Nanobody variants against a Cystobacterineae GNAT-family acetyltransferase

A phenylalanine on a strand marked the binding site on the target, a GNAT-family acetyltransferase from Cystobacterineae. Much of the remaining site was helical, with a leucine-rich patch and a more polar stretch. All structures and binding effects described here were model predictions, and experiments might show something different.

Target sequence: MPSLRPVHPTDDAFLFKLYASTRQDLAHLGLAEPQKELLLRMQWKAQWQSYSSRYPGSAPQLVLVNGQPVGRLWVARVPGELRVMDISLLPEHRGAGLGTGLLRALQQEATAAGTPVRLSVAHDNPARRLYERLGFTRREGGTALAEPFLLLEWTPPAAPTAASSPAPRPPSE

Starting nanobody (VHH, 115 residues): QLQLVESGGGLVQAGGSMRLSCAASRNIDELEVGWHRQAPGKQRELVAKILLSVTKYADSVKGRFTISRDNTKNTVYLQMNSLKVEDTAVYYCAAWDVAIGKIYWGQGTQVTVSS

In silico complex, binder last:
Amino acid sequence: MPSLRPVHPTDDAFLFKLYASTRQDLAHLGLAEPQKELLLRMQWKAQWQSYSSRYPGSAPQLVLVNGQPVGRLWVARVPGELRVMDISLLPEHRGAGLGTGLLRALQQEATAAGTPVRLSVAHDNPARRLYERLGFTRREGGTALAEPFLLLEWTPPAAPTAASSPAPRPPSE
Amino acid sequence: QLQLVESGGGLVQAGGSMRLSCAASRNIDELEVGWHRQAPGKQRELVAKILLSVTKYADSVKGRFTISRDNTKNTVYLQMNSLKVEDTAVYYCAAWDVAIGKIYWGQGTQVTVSS
Repeated sequence: MPSLRPVHPTDDAFLFKLYASTRQDLAHLGLAEPQKELLLRMQWKAQWQSYSSRYPGSAPQLVLVNGQPVGRLWVARVPGELRVMDISLLPEHRGAGLGTGLLRALQQEATAAGTPVRLSVAHDNPARRLYERLGFTRREGGTALAEPFLLLEWTPPAAPTAASSPAPRPPSE
Repeated sequence: QLQLVESGGGLVQAGGSMRLSCAASRNIDELEVGWHRQAPGKQRELVAKILLSVTKYADSVKGRFTISRDNTKNTVYLQMNSLKVEDTAVYYCAAWDVAIGKIYWGQGTQVTVSS
């Protein structure tokens, strides 16, 4: 069962390893390993700075399985939405239902709050299929020029009406 | 948060040369930066792109165009040699921030190649 805790400065080595694991696209560029590592560190730092400045009240969490770090979850909880800025897992922990469980927990939280869940995903990212299976749909108003990223949204179902209540109410109500 | 400004376009005779510049409002060393162009009535197409020292070119411009960057000036250049009338287009600078999933565009600069 996964657990979450706040990220601490001592997690940096794991977090960089995790980030590098999401960047297999770089394998085809022919970069020397020192150049590849430099680029990865620059982009990782830039991502961190951008997420922190965009949603200053948010903080990333480490995803743990049996006490071991396996991923990162970064959610901004702002008026009108839950924004998933990152949900990433080490390759060996993908495809085993962890991502689904994290997203369903966020959907439950969003339902209680009455707000949508939103995220951006690269057009060619395999996780897109998971989001669609969980009921995320493409939101109009994403980037128009180079559609490499899609804005996806999940909206909580409407509350049942009184006519759909399963049990009779007490007479005094 | 990132602004890109193209310059250097204009009118040039076929066979001539021209250099375009794309100045960024901040450091862009980690970004993939490229030039795209759109001729009248056609779709925008990639011309050249650069990430660190790695470059890629459209087949139609290989050997004639060179993309380069000067990181001390936050600027990317497109050197265009042996220009042809079919190179006539509006040229747009783009920077792709894959880390946050965003692409930034300049407003474009016109290049017109006369015969």

Residues were numbered sequentially along each chain, not by an antibody scheme. In the starting design, which served as the first lead, L51, L52 and V54 of CDR2 covered the patch formed by target L29, L31 and L39. E30 of CDR1, with A99 and I100 of CDR3, lay along the target helix from M42 to Y51. Binder W96 and I103, also in CDR3, met target F149 and A146, respectively.

1. L51->N/W96->F/I103->V, applied to the starting design, yielded a far looser predicted binder. The original side chains had rested against target L39, F149 and A146, respectively, and the variant could not be placed reliably on the target. Each mutation removed nonpolar surface, which may explain the loss, but their individual effects were not separated.

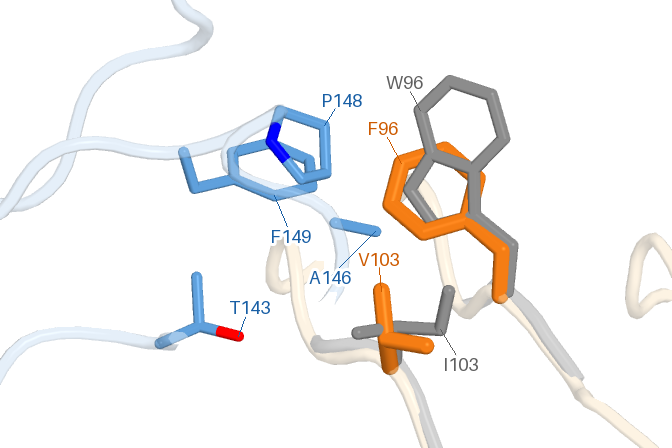
Binder I103->V and W96->F, laid onto the earlier pose near target A146, P148 and F149, with old side chains in gray, new ones in orange and target residues in blue. The close-ups each come from a single predicted structure, whose polar contacts are dashed; a bond that most other predictions lack is treated as absent in the text.

2. With L51->A/V54->M/A99->T installed, the nanobody was predicted to be an inferior binder. In the current lead, L51 and V54 contacted the target's leucine patch, while A99 sat against target Q43 and Q47 and hydrogen-bonded to Q47 through its backbone. No dependable binding mode emerged for the variant. Poorer coverage of the leucines or crowding by the branched threonine could have contributed.

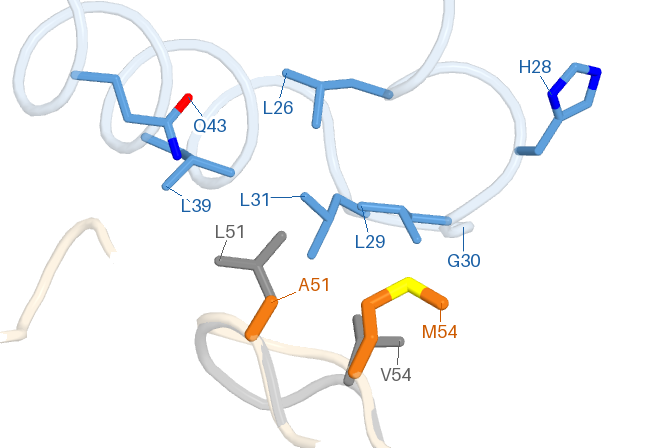
Binder V54->M and L51->A, laid onto the earlier pose near target L29, L31 and L39.

3. Introducing I103->F lowered the predicted affinity. The isoleucine had lain against target A146, and with phenylalanine the position of the nanobody became uncertain. The rigid ring may have been hard to accommodate in CDR3 as it then stood, although the contacts did not establish a cause.

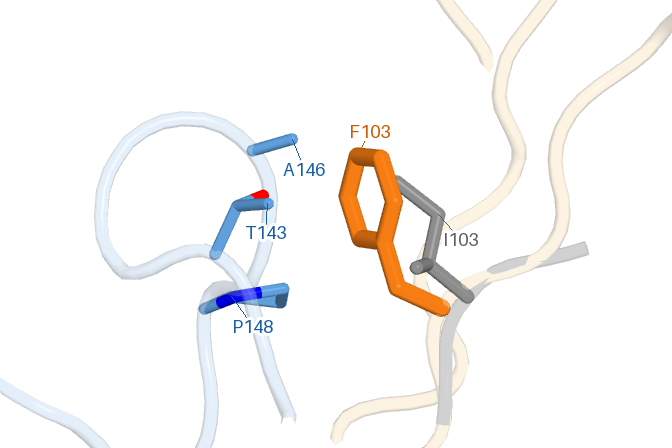
Binder I103->F beside target T143, A146 and P148.

4. With V54->K, the nanobody was expected to bind about as tightly as the current lead. Valine had touched target L29 and L31, whereas lysine kept only L31. Its long aliphatic stem probably replaced part of the nonpolar contact. The mutation was not carried forward.

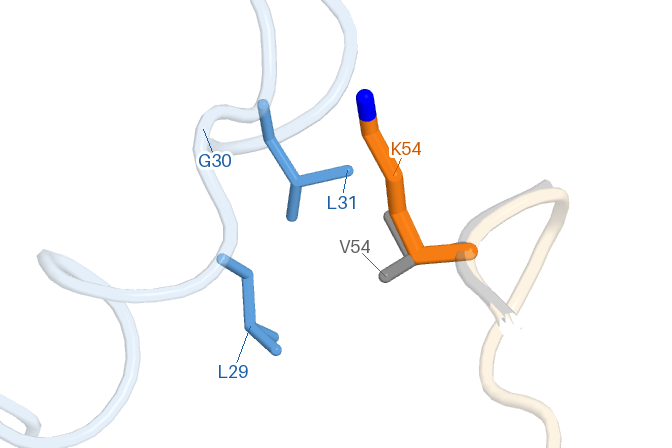
Binder V54->K beside target L29, G30 and L31.

5. The L52->K mutation severely compromised predicted affinity. Binder L52 had nestled against target L31 and L39, and the lysine variant had no well-defined placement. A charged group was presumably costly among these leucines. The contrast with round 4 suggested that CDR2 depended more on a hydrophobic side chain at position 52 than at 54.

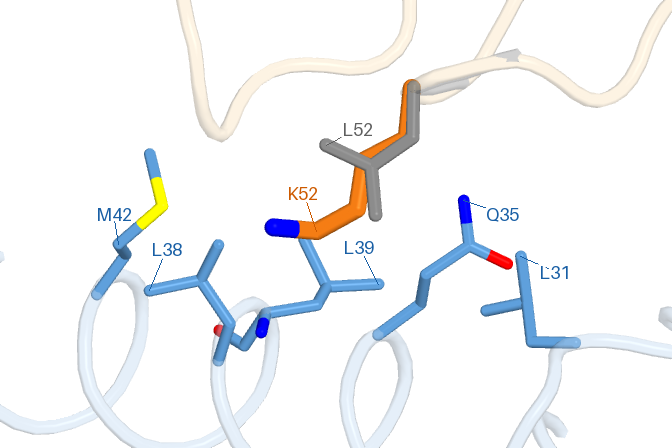
Binder L52->K, laid onto the earlier pose near target L31, Q35 and L39.

6. D29->G, applied to CDR1, yielded a looser predicted binder. The aspartate had only grazed target M42, so its direct contact did little to explain the loss or the variant's uncertain placement. Glycine may have made the loop more flexible next to binder E30, whose backbone hydrogen-bonded to target Q43. The starting design remained the current lead.

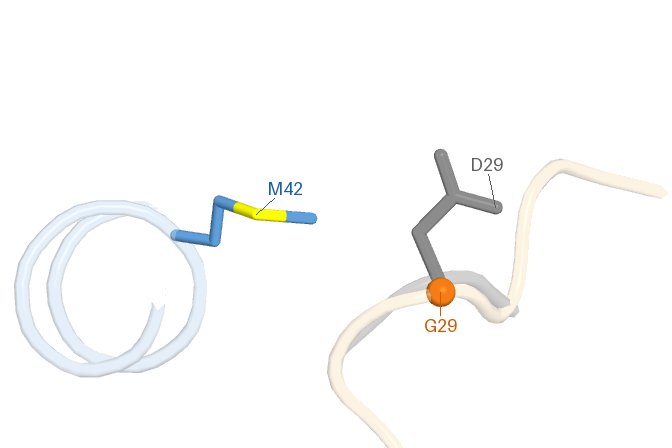
Binder D29->G beside target M42.

7. With K102->E installed, the nanobody was predicted to be a superior binder. The CDR3 lysine had made only marginal contact with target F149, whereas glutamate formed a salt bridge with target R54. Binder V98 also gained contact with target R23. The charge reversal probably helped by giving the arginine a complementary partner in place of a like charge. This variant became the current lead.

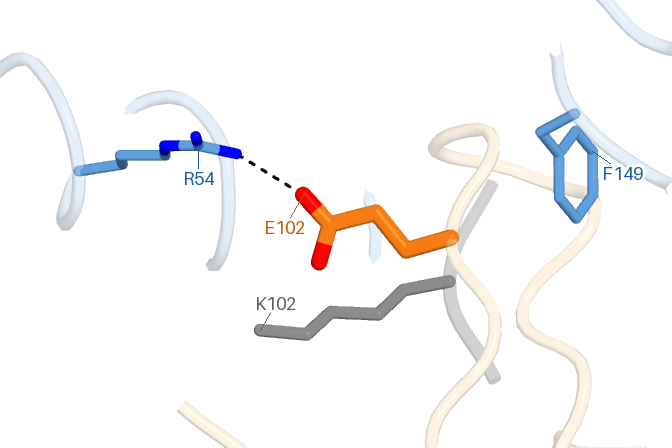
Binder K102->E beside target R54 and F149.

8. Introducing I100->G sharply lowered the computed affinity. The isoleucine had fitted against Q47, S50 and Y51 on the target helix, and without it no reliable complex was obtained. Glycine offered no side chain to fill that surface and may also have loosened CDR3.

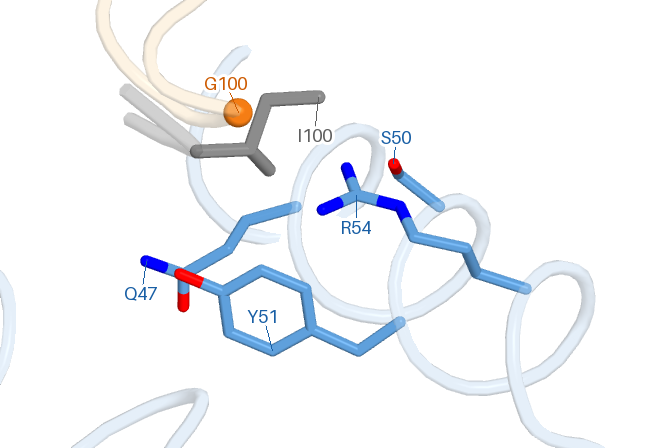
Binder I100->G beside target Q47, S50, Y51 and R54.

9. With G101->K, the nanobody was expected to bind far more tightly. The CDR3 glycine had made a backbone hydrogen bond to target S120. Lysine instead lay against target S120 and F149 and hydrogen-bonded to the backbone of target M85. Its length apparently suited these strand residues, supplying a nonpolar stem for packing and a hydrogen-bond donor at the tip. K101 joined E102 in the current lead.

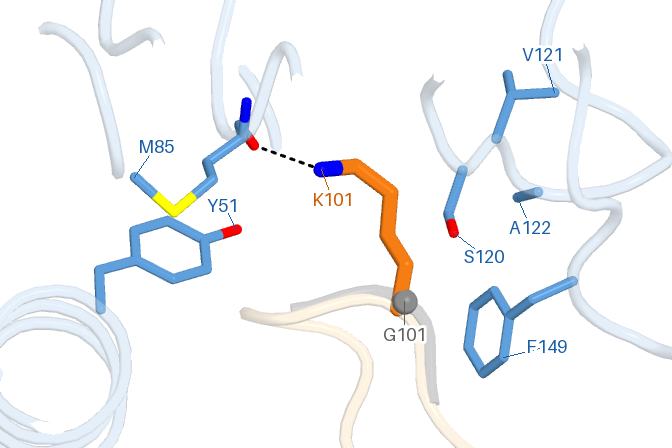
Binder G101->K among target M85, S120 and F149.

10. The S53->T mutation left predicted affinity about the same. The CDR2 serine had brushed target Q35, and threonine brushed target L31 as well. The added methyl group seemed to matter little at such a lightly engaged position, and serine was retained.

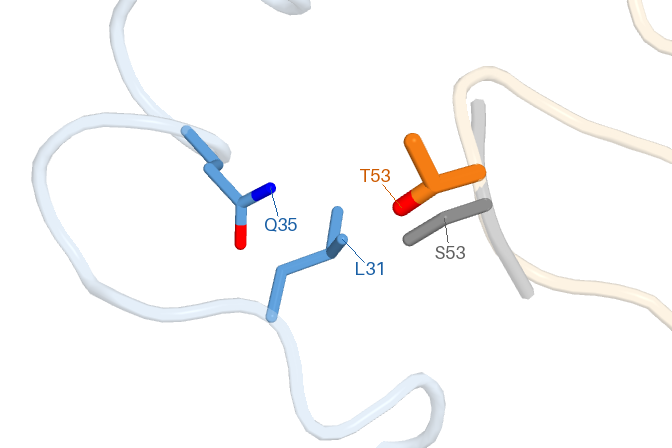
Binder S53->T beside target L31 and Q35.

11. I100->Y, applied to the current lead, yielded a much looser predicted binder. Tyrosine kept the contact with target S50 but gave up Q47 and Y51. Neighbouring binder A99 lost its contact with target Y19 and its backbone hydrogen bond to target Q47. Taken with round 8, this suggested a size requirement: glycine left the space empty, while the bulky ring displaced the loop.

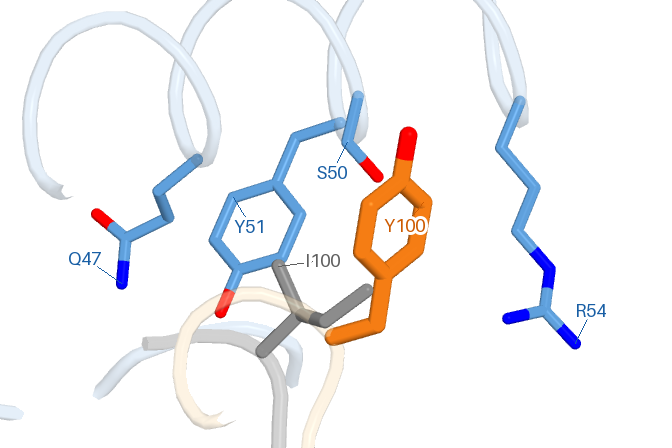
Binder I100->Y beside target Q47, S50, Y51 and R54.

12. With W96->A/V98->F/I103->F installed, the nanobody was predicted to be a superior binder, and it became the current lead. Binder W96 had by then rested on target P148, whereas A96 met F149. Binder F98 kept the valine's contacts with target R23 and F149 and added P148, while binder F103 extended from target P148 to E147 as well. Binder W105 gained a hydrogen bond to target E147, and the binder K101 backbone gained one to target S120. Binder A99 picked up target Q43 but lost target Y19 and a backbone hydrogen bond to target Y51. Removing the tryptophan may have made room for the new rings around the target's proline, which would reconcile this result with round 3. No single mutation could be credited, however, and positions 101 and 102 had also changed since that round.

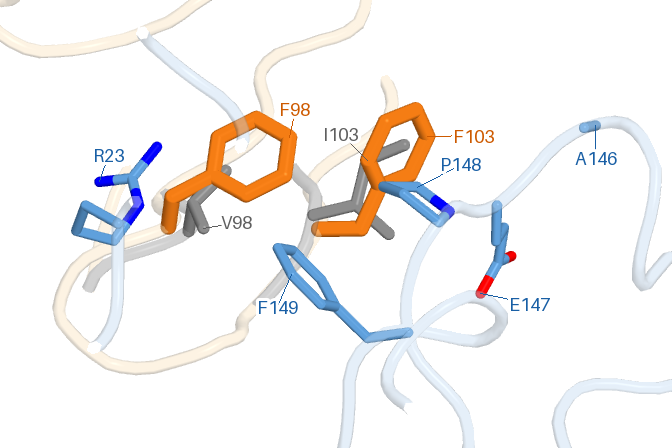
Binder V98->F and I103->F beside target R23, E147, P148 and F149.

13. Introducing S53->D/I100->L/E102->L lowered the modelled affinity. Binder D53 remained at the fringe of target Q35, and binder L100 met the same helix residues as isoleucine had. Binder L102, however, only skimmed target R54 and F149, and binder K101 lost its hydrogen bond to target M85. The missing salt bridge and hydrogen bond were plausible causes, although the mutations were not tested separately.

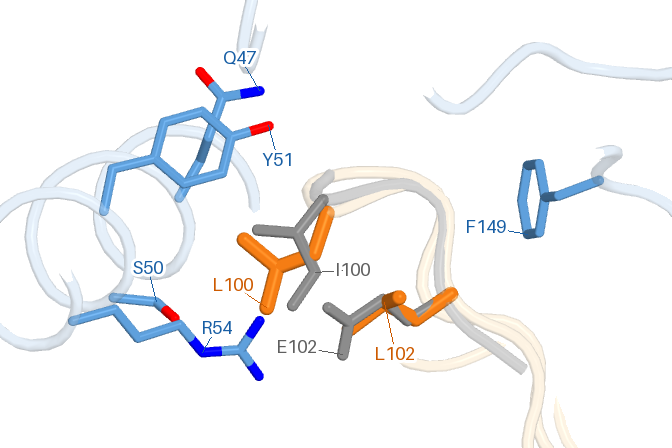
Binder I100->L and E102->L beside target Q47, S50, Y51, R54 and F149.

14. With L52->Q/F98->P/E102->P, the nanobody was expected to bind far less tightly. In the current lead, L52 contacted target L31, Q35 and L39, F98 contacted target R23, P148 and F149, and E102 paired with target R54. The variant's placement was too uncertain to interpret. Beyond the loss of those side chains, the prolines may have distorted CDR3, and polar glutamine probably suited the leucine patch poorly.

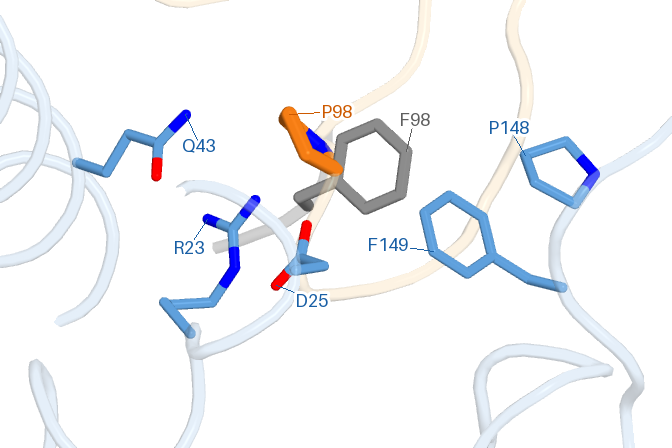
Binder F98->P, laid onto the earlier pose near target R23, P148 and F149.

15. The K56->Q/E102->L/F103->Y mutations compromised predicted affinity. Position 56 in CDR2 made no persistent target contact before or after, and binder Y103 preserved the contacts with target E147 and P148. As in round 13, the salt bridge to target R54 disappeared along with the hydrogen bond from binder K101 to target M85. Binder L52 and V54 also lost target Q35 and L29, respectively. The repeated pattern implicated E102->L without isolating it.

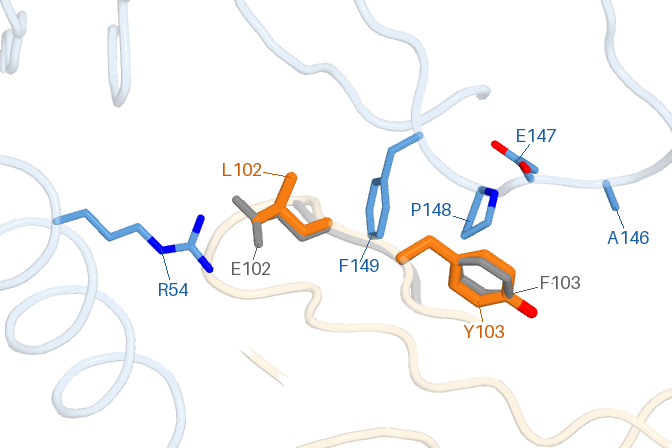
Binder F103->Y and E102->L beside target R54, E147, P148 and F149.

16. L52->Y/I100->S/F103->N, applied to the current lead, yielded a far looser predicted binder. Binder Y52 kept target L39 but exchanged L31 and Q35 for M42, while binder E30 lost its packing against target M42 and Q43 and its backbone hydrogen bond to Q43. Binder S100 scarcely reached target S50 and Y51. Binder N103 kept target E147 and traded P148 for F149, hydrogen-bonding to its backbone, as binder A96 picked up target P148. The new contacts apparently could not offset the weaker packing along the helix and the leucine patch.

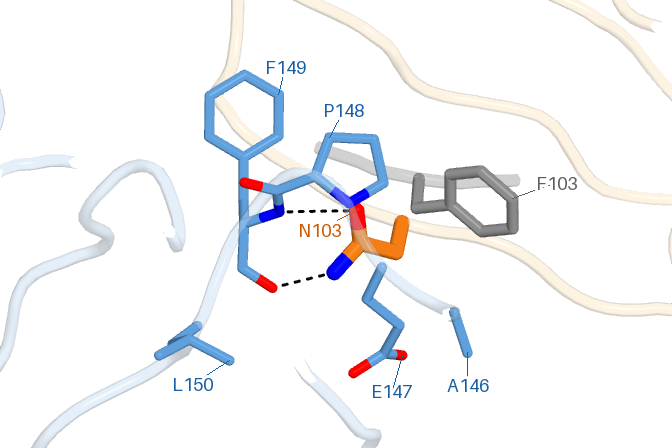
Binder F103->N beside target E147, P148 and F149.

The best design overall came from round 12. It carried W96->A/V98->F/G101->K/K102->E/I103->F, all in CDR3, and was predicted to bind far better than the starting design, with a confidently modelled interface.

Final sequence: QLQLVESGGGLVQAGGSMRLSCAASRNIDELEVGWHRQAPGKQRELVAKILLSVTKYADSVKGRFTISRDNTKNTVYLQMNSLKVEDTAVYYCAAADFAIKEFYWGQGTQVTVSS

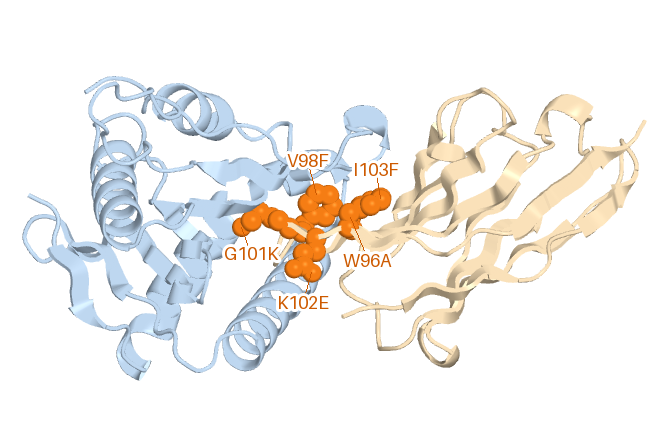
The whole final complex, with the target in pale blue, the binder in pale orange and side chains that differ from the start as orange spheres.

The predictions favored a binder whose CDR3 joined the target's helix to its strands. Single mutations gave the clearest support to a medium-sized aliphatic residue at binder position 100 against target Q47, S50 and Y51, a lysine at 101 reaching target M85, S120 and F149, and a glutamate at 102 paired with target R54. Phenylalanines at binder positions 98 and 103 around target P148 were favored as a set with alanine at 96.

Outside CDR3, the predictions favored keeping binder L52 against target L31 and L39, along with binder D29 beside the helix-contacting E30. Binder positions 53 and 54 tolerated threonine and lysine, respectively. The changes to avoid were lysine at 52, glycine at 29, and either glycine or a bulky ring at 100. Combinations that replaced binder L51, removed the negative charge at 102 or put prolines in CDR3 were also predicted to weaken binding.